Scientist: The target is a Cro/CI family transcriptional regulator from Actinomycetes: MKIQWRLRMAAAQREVWTGTELRRLLAEKAGLELSSASVSALFTKEPSQVKMTTLAALCTALDCSPNDLIEVDTTPVERPVAPPRAVADLPKAASAHGRSMPPL

The starting binder is a nanobody: QVQLQESGGGLVQAGGSLRLSCAASGTGFIIILGGWYRQAPGKEREFVAAIDEDGNTLYADSVKGRFTISRDNAKNTVYLQMNSLKPEDTAVYYCAVLVLFLDTGELDAYWGQGTQVTVSS

Predicted starting complex, target first:
């Protein structure tokens, strides 16, 4: 998962616990009038997309930054390369590195 | 419908610990967000900590490293473990929860009545 939608946490930090409260703040502070259903969906669901103007209005309504609303995991997806070497994968070179100790 | 019972407050010496509990009564809902706020005399109420249904947490800078929010879904209870308490932590602590009612899909928020925490020097 590369992105978390954190609207409820950012809202809670600002003592906003319901979609009704958020809808009022969007209208009053940001001039954005969304339906109650649209605000409820933002509050209850993880959106697949959001308009940049809606994002800006949310930041204005909650006095926050985009980083308060979105958590991004930028860790590259990568697996450790299995270590080479079962011993059987390589012929043993008797002269180069595997020179036996001199017989004594 | 849903009532919150806060407990665990009281008087403690500086450096001590307390554990606050916020139990939501009833059945037919889940808690999707729990939080704690506090209000000291003569100050505005301030955010302390929150935890969501996935266990992600957020803390006020003033309590990071000393307080731990947690939850027990089987008991519909949210906890605040407060360690290394300071006199400045003295306040009335309020819990809040956002619940999802399983039969209707509706969300609603509930607040506790507050519990006093007093930290003496």
């Amino acid at each position: 998962m590369k992105i978390q939608w954190r609207l409820r946490m950012a809202a809670a930090q600002r003592e906003v616990w319901t979609g009704t409260e958020l809808r009022r703040l969007l209208a009053e502070k940001a001039g954005l009038e969304l339906s109650s259903a649209s605000v409820s969906a933002l509050f209850t669901k993880e959106p697949s997309q959001v308009k940049m103007t809606t994002l800006a209005a949310l930041c204005t309504a909650l006095d926050c930054s985009p980083n308060d609303l979105i958590e991004v995991d930028t860790t590259p997806v990568e697996r450790p390369v299995a270590p080479p070497r079962a011993v059987a994968d390589l012929p043993k070179a008797a002269s180069a590195h595997g020179r036996s100790m001199p017989p004594l | 419908q849903v009532q919150l019972q806060e407990s665990g407050g009281g008087l403690v010496q500086a450096g001590g610990s307390l554990r606050l509990s916020c139990a939501a009564s009833g059945t037919g809902f889940i808690i999707i967000l729990g939080g704690w706020y506090r209000q000291a005399p003569g100050k505005e109420r301030e955010f302390v900590a929150a935890i969501d249904e996935d266990g992600n947490t957020l803390y006020a800078d003033s309590v990071k490293g000393r307080f731990t929010i947690s939850r027990d879904n089987a008991k519909n209870t949210v906890y605040l473990q407060m360690n290394s308490l300071k006199p400045e932590d003295t306040a009335v602590y309020y819990c809040a929860v956002l619940v999802l009612f399983l039969d209707t899909g509706e969300l609603d928020a509930y607040w506790g009545q507050g519990t006093q925490v007093t930290v003496s020097s």

How does it sit on the target?

Colleague: Every structure and outcome here is a computed prediction, not a laboratory measurement. Numbering runs sequentially along each chain, without an antibody scheme.

The binder's Leu33, Tyr37, Ala96, Leu98 and Ala109 surround target Trp17, and Tyr37 hydrogen-bonds to both that residue and the backbone of target Ala12. Binder Phe47, Ala50 and Leu58 cover the helix carrying target Met9, Ala12 and Gln13. Binder Ile32 leans on target Arg8, and binder Leu107 on target Thr44. Salt bridges join binder Glu53 to target Arg8 and binder Arg45 to target Glu15.

Scientist: With Leu33 to Glu and Gly34 to Trp in CDR1, does the nanobody bind more tightly?

Colleague: No, it is predicted to bind far less tightly, so the start remains the parent sequence, the one we build on. Leu33 lay against target Arg8 and Trp17, while Gly34 only grazed Trp17. This design has no reliable pose. Burying a charge or crowding the site could be responsible, but the two cannot be separated.

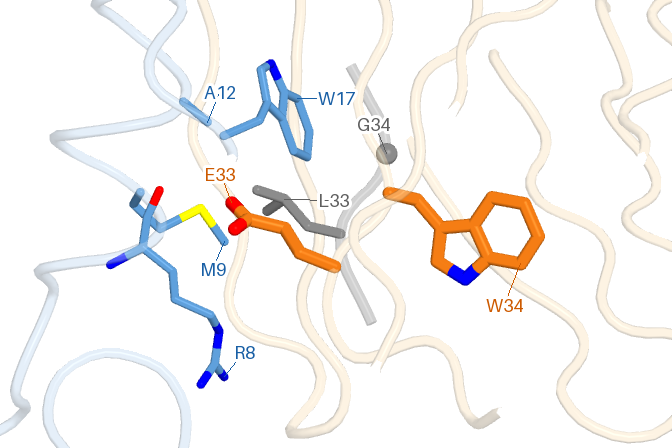
Leu33 to Glu and Gly34 to Trp, with old side chains gray, new ones orange, and target Arg8, Met9, Ala12 and Trp17 blue. Throughout, dashed lines are the polar contacts of just the one model drawn; the discussion ignores those that don't recur across predictions.

Scientist: Would you expect Leu33 to Tyr, with Ala109 to Glu in CDR3, to destabilise the complex?

Colleague: No, predicted stability is about the same, and neither is kept. Tyr33 still meets target Trp17 but trades Arg8 for Met9 and Ala12. Glu109 rests on target Trp17, as alanine did. Losses elsewhere, including binder Tyr37's hydrogen bond to that tryptophan, may offset the new packing.

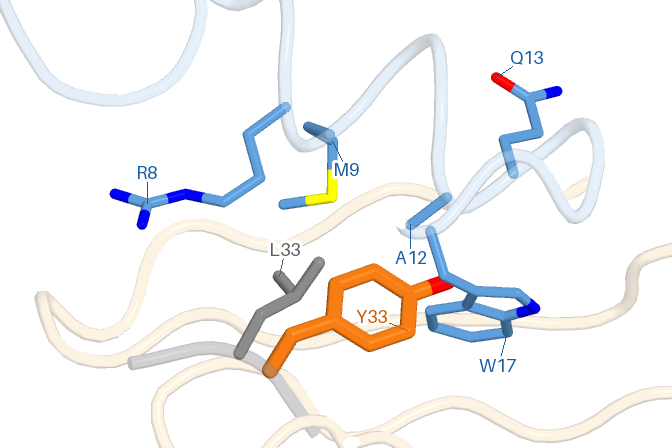
Leu33 to Tyr, with target Arg8, Met9, Ala12, Gln13 and Trp17.

Scientist: Does binding go down after Asp52 to Leu in CDR2 and Leu107 to Lys in CDR3?

Colleague: No, predicted binding stays level, so the parent sequence stands. Asp52 hardly reached target Met9, whereas Leu52 lies against it and Arg8. Lys107 keeps the contact with target Thr44 and adds a hydrogen bond to target Ser40. These added contacts bring no clear net benefit.

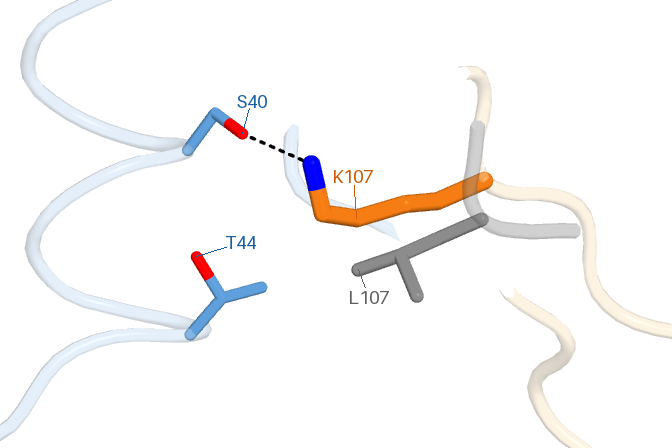
Leu107 to Lys, with target Ser40 and Thr44.

Scientist: Does Gly34 to Ala alone make binding tighter?

Colleague: No, it is predicted to be about as tight, and glycine stays. The added methyl group still only skims target Trp17. A hydrogen bond appears between binder Asn56 and target Gln4, with no evident payoff.

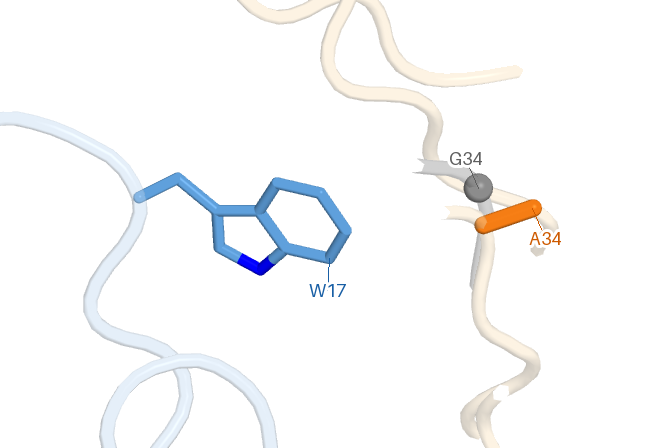
Gly34 to Ala, with target Trp17.

Scientist: Would Asn56 to Leu, in CDR2, destabilise the complex?

Colleague: No, modelled stability is essentially unchanged, and the substitution is set aside. Both side chains only brush target Gln4 and Met9, suggesting that hydrophobicity alone adds little here.

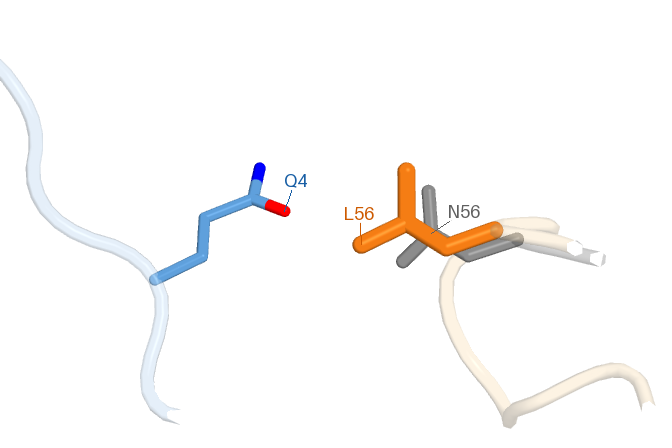
Asn56 to Leu, with target Gln4.

Scientist: And after Asn56 to Tyr, does binding drop?

Colleague: No, predicted binding rises, and this design becomes the parent sequence. Where asparagine made only glancing contact, Tyr56 settles against target Arg6 and Met9. Binder Asp52 also gains a salt bridge to target Arg6. The broad ring probably helps by offering a surface for the long arginine and methionine side chains.

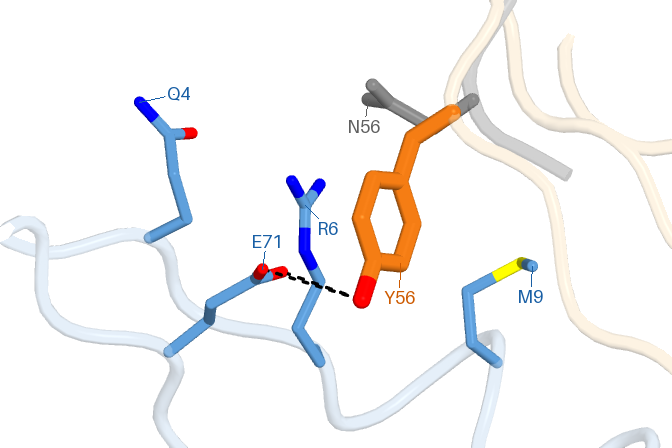
Asn56 to Tyr, with target Gln4, Arg6, Met9 and Glu71.

Scientist: With Val97 to Leu in CDR3, does the design bind more tightly than this parent sequence?

Colleague: No, computed binding is much the same, so valine remains. Either residue scarcely reaches target Trp17, so the extra carbon seems to find nothing to grip.

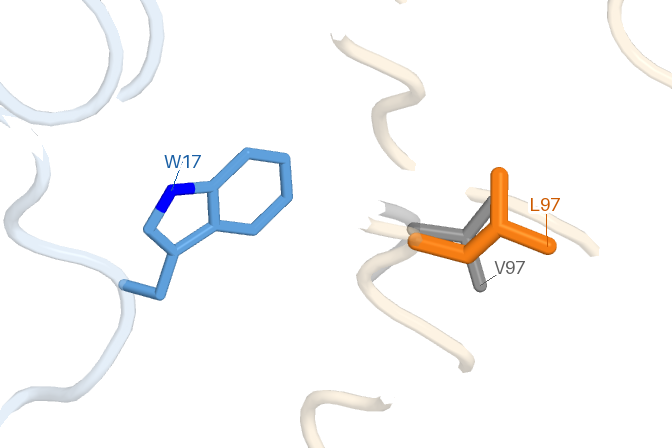
Val97 to Leu, with target Trp17.

Scientist: Would you expect Gly34 to Asp to make the complex less stable?

Colleague: No, stability is expected to hold about level, and aspartate is not adopted. Like glycine, it has only marginal contact with target Trp17. Binder Leu33, Asp52 and Leu58 close in on target Met9, without a clear advantage.

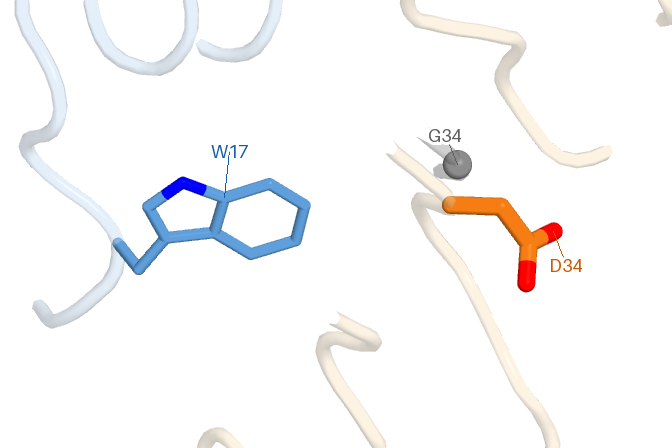
Gly34 to Asp, with target Trp17.

Scientist: Does binding fall with Ile32 to Tyr in CDR1 and Ala96 to Tyr in CDR3?

Colleague: Yes, predicted binding falls sharply, and both are dropped. Ile32 rested on target Arg8 and Ala96 on target Trp17, but no dependable pose emerges for the tyrosines. A large ring may not fit where alanine sat, though either substitution could be at fault.

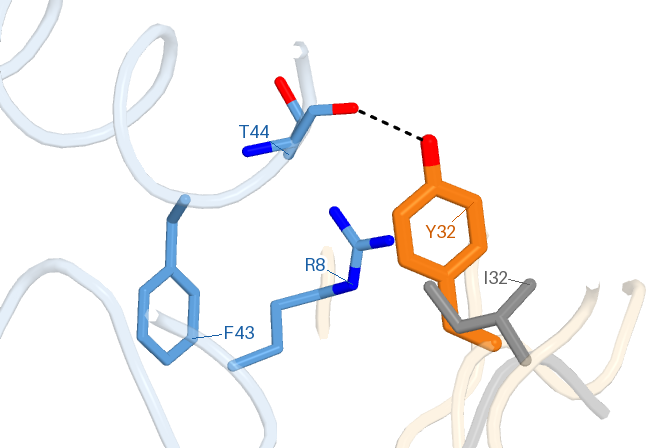
Ile32 to Tyr, with target Arg8, Phe43 and Thr44.

Scientist: Does the Leu107 to Glu design bind more tightly?

Colleague: Yes, it is predicted to, and Glu107 joins Tyr56 in the parent sequence. It keeps leucine's contact with target Thr44 and hydrogen-bonds to target Ser40, while binder Leu33, Asp52 and Leu58 gain packing against target Met9. Lysine also reached that serine without a gain, so negative charge may suit this arginine-bearing face better. However, lysine came with Asp52 to Leu, which clouds the comparison.

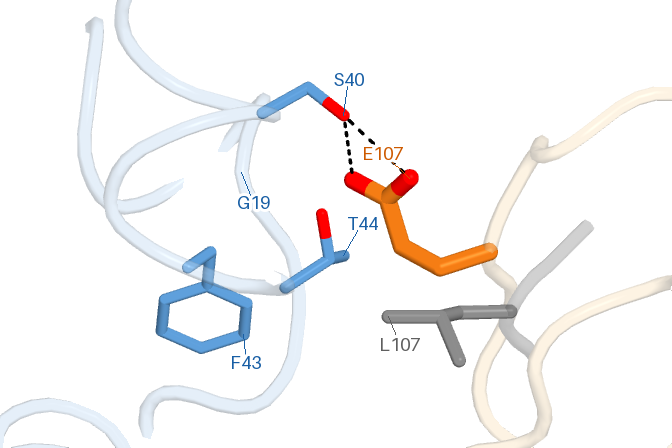
Leu107 to Glu, with target Gly19, Ser40, Phe43 and Thr44.

Scientist: Would Val97 to Ile with Leu98 to Trp, both in CDR3, destabilise the complex?

Colleague: Yes, the modelled complex is less stable, so neither goes forward. Position 97 remains peripheral. Leu98 touched target Trp17 and Phe43, and Trp98 adds target Arg8. That arginine gains a salt bridge to binder Glu107 but loses the one to Glu53, while binder Asp52 and Leu58 lose their hold on target Met9. The bulky ring may be disturbing its neighbours.

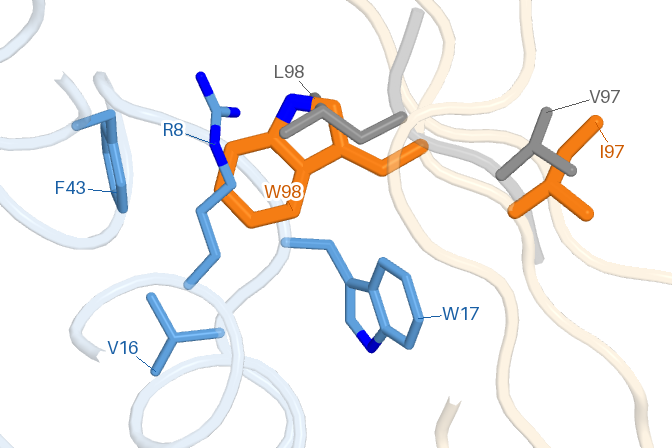
Leu98 to Trp and Val97 to Ile, with target Arg8, Val16, Trp17 and Phe43.

Scientist: After Glu53 to Asp in CDR2 and Leu98 to Tyr, does binding go down?

Colleague: Yes, predicted binding declines, and the parent sequence is unchanged. Asp53, one carbon shorter, loses the salt bridge to target Arg8. Tyr98 adds contact with that arginine, as tryptophan did. Binder Asp54 gains a bridge to target Arg6, but binder Glu107 loses its hydrogen bond to target Ser40. Shorter reach, added bulk or both could explain the decline.

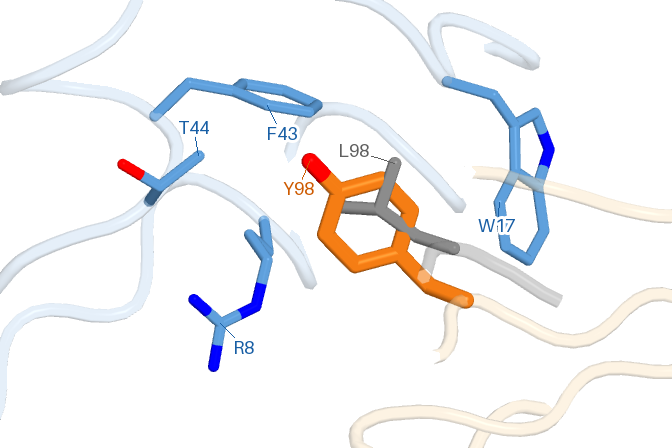
Leu98 to Tyr, with target Arg8, Trp17, Phe43 and Thr44.

Scientist: Is binding tighter with Gly28 to Ala in CDR1?

Colleague: No, it is predicted to be about equal, and alanine is not retained. Neither residue makes lasting contact with the target, which probably explains the indifference.

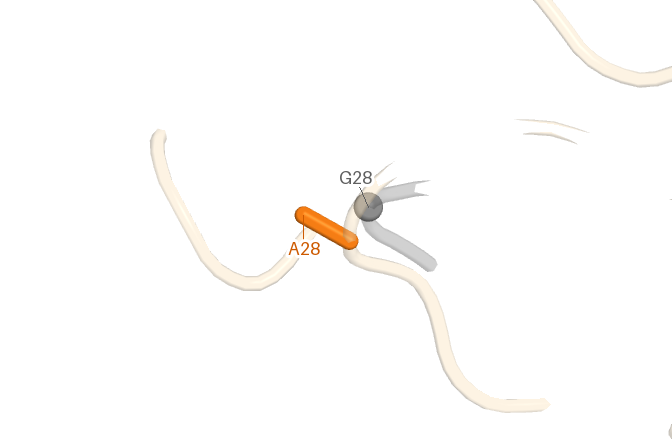
Gly28 to Ala, with no target residue near enough to draw.

Scientist: Would you expect Ile32 to Leu with Leu33 to Gly to destabilise the complex?

Colleague: No, the complex is predicted to be stabilised, and both enter the parent sequence. Leu32 keeps the contact with target Arg8 and also reaches Thr44. Gly33 gives up leucine's packing against target Arg8, Met9 and Trp17, and binder Trp111 leaves target Glu15. In return, new salt bridges link binder Asp52 to target Arg8 and binder Asp54 to target Arg6. Removing a side chain may let the acidic CDR2 settle against the arginines, but neither substitution can be credited alone.

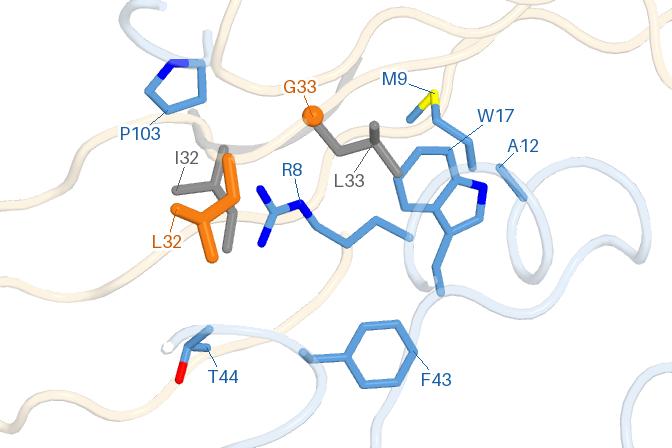
Ile32 to Leu and Leu33 to Gly, with target residues including Arg8, Met9, Trp17 and Thr44.

Scientist: Does binding weaken after Gly35 to Asn in CDR1 and Tyr56 to Gln?

Colleague: Yes, predicted binding weakens greatly, and both are discarded. Tyr56 lay against target Arg6, Met9 and Glu71, while Gly35 just brushed target Trp17. Without a trustworthy new pose, losing the ring and crowding position 35 are only possible explanations.

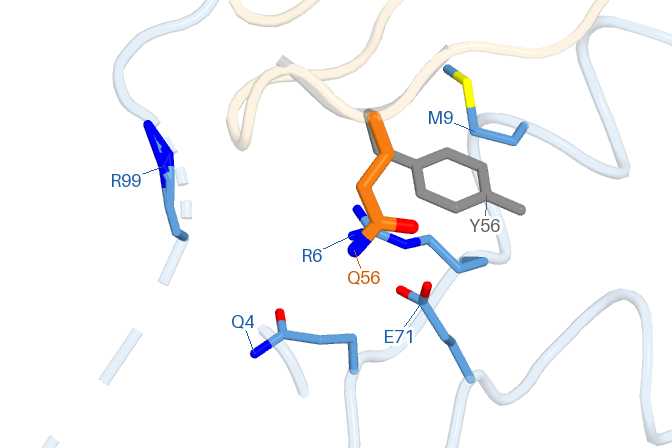
Tyr56 to Gln, laid onto the parent sequence's pose, with target Gln4, Arg6, Met9, Glu71 and Arg99.

Scientist: With Ala50 to Met and Glu53 to Asn in CDR2, does the design bind more tightly?

Colleague: No, it is predicted to bind less tightly, so neither is kept. Ala50 touched target Met9, and Met50 also reaches target Ala12 and Trp17. Neutral Asn53 loses the salt bridge to target Arg8, which pairs with binder Glu107 instead. The pose shifts, binder Leu32 leaves target Arg8 and Thr44, and binder Tyr37 loses its packing against target Trp17. Either the bulk or the missing charge could drive this.

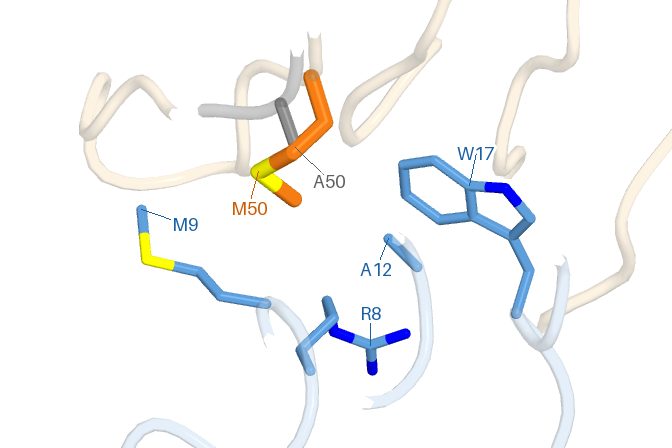
Ala50 to Met, with target Arg8, Met9, Ala12 and Trp17.

Scientist: Which design comes out best overall?

Colleague: The one carrying Ile32 to Leu, Leu33 to Gly, Asn56 to Tyr and Leu107 to Glu. It is predicted to bind far better than the start, with a confidently modelled interface.

Its sequence is: QVQLQESGGGLVQAGGSLRLSCAASGTGFIILGGGWYRQAPGKEREFVAAIDEDGYTLYADSVKGRFTISRDNAKNTVYLQMNSLKPEDTAVYYCAVLVLFLDTGEEDAYWGQGTQVTVSS

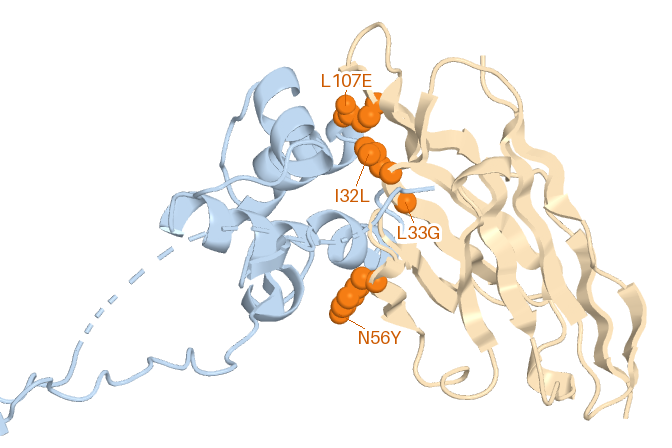
The whole final complex, with the target pale blue, the binder pale orange and side chains that differ from the start as orange spheres.

Scientist: What does this target want from a binder?

Colleague: The predictions favor a largely hydrophobic cradle for target Trp17, made of binder Tyr37, Ala96, Leu98, Ala109 and Trp111, with Tyr37 also supplying hydrogen bonds. Binder Phe47, Ala50 and Leu58 cover the neighbouring target helix. Complementary charges surround this core: binder Asp52, Glu53 and Asp54 face target Arg6 and Arg8, and binder Arg45 faces target Glu15.

The clearest individual preferences are tyrosine at binder position 56, against target Arg6 and Met9, and glutamate at 107, beside target Ser40 and Thr44. Binder Leu32 and Gly33 are favored as a pair.

The predictions argue against breaking the bridge from binder Glu53 to target Arg8, which is missing from every weaker design with a reliable pose. They also suggest avoiding tryptophan at binder position 34 and larger side chains at 35, 50, 96 and 98, although each of those came with a second substitution. Extra contacts alone do not ensure better predicted binding, so weigh what a new side chain touches against what its neighbours lose.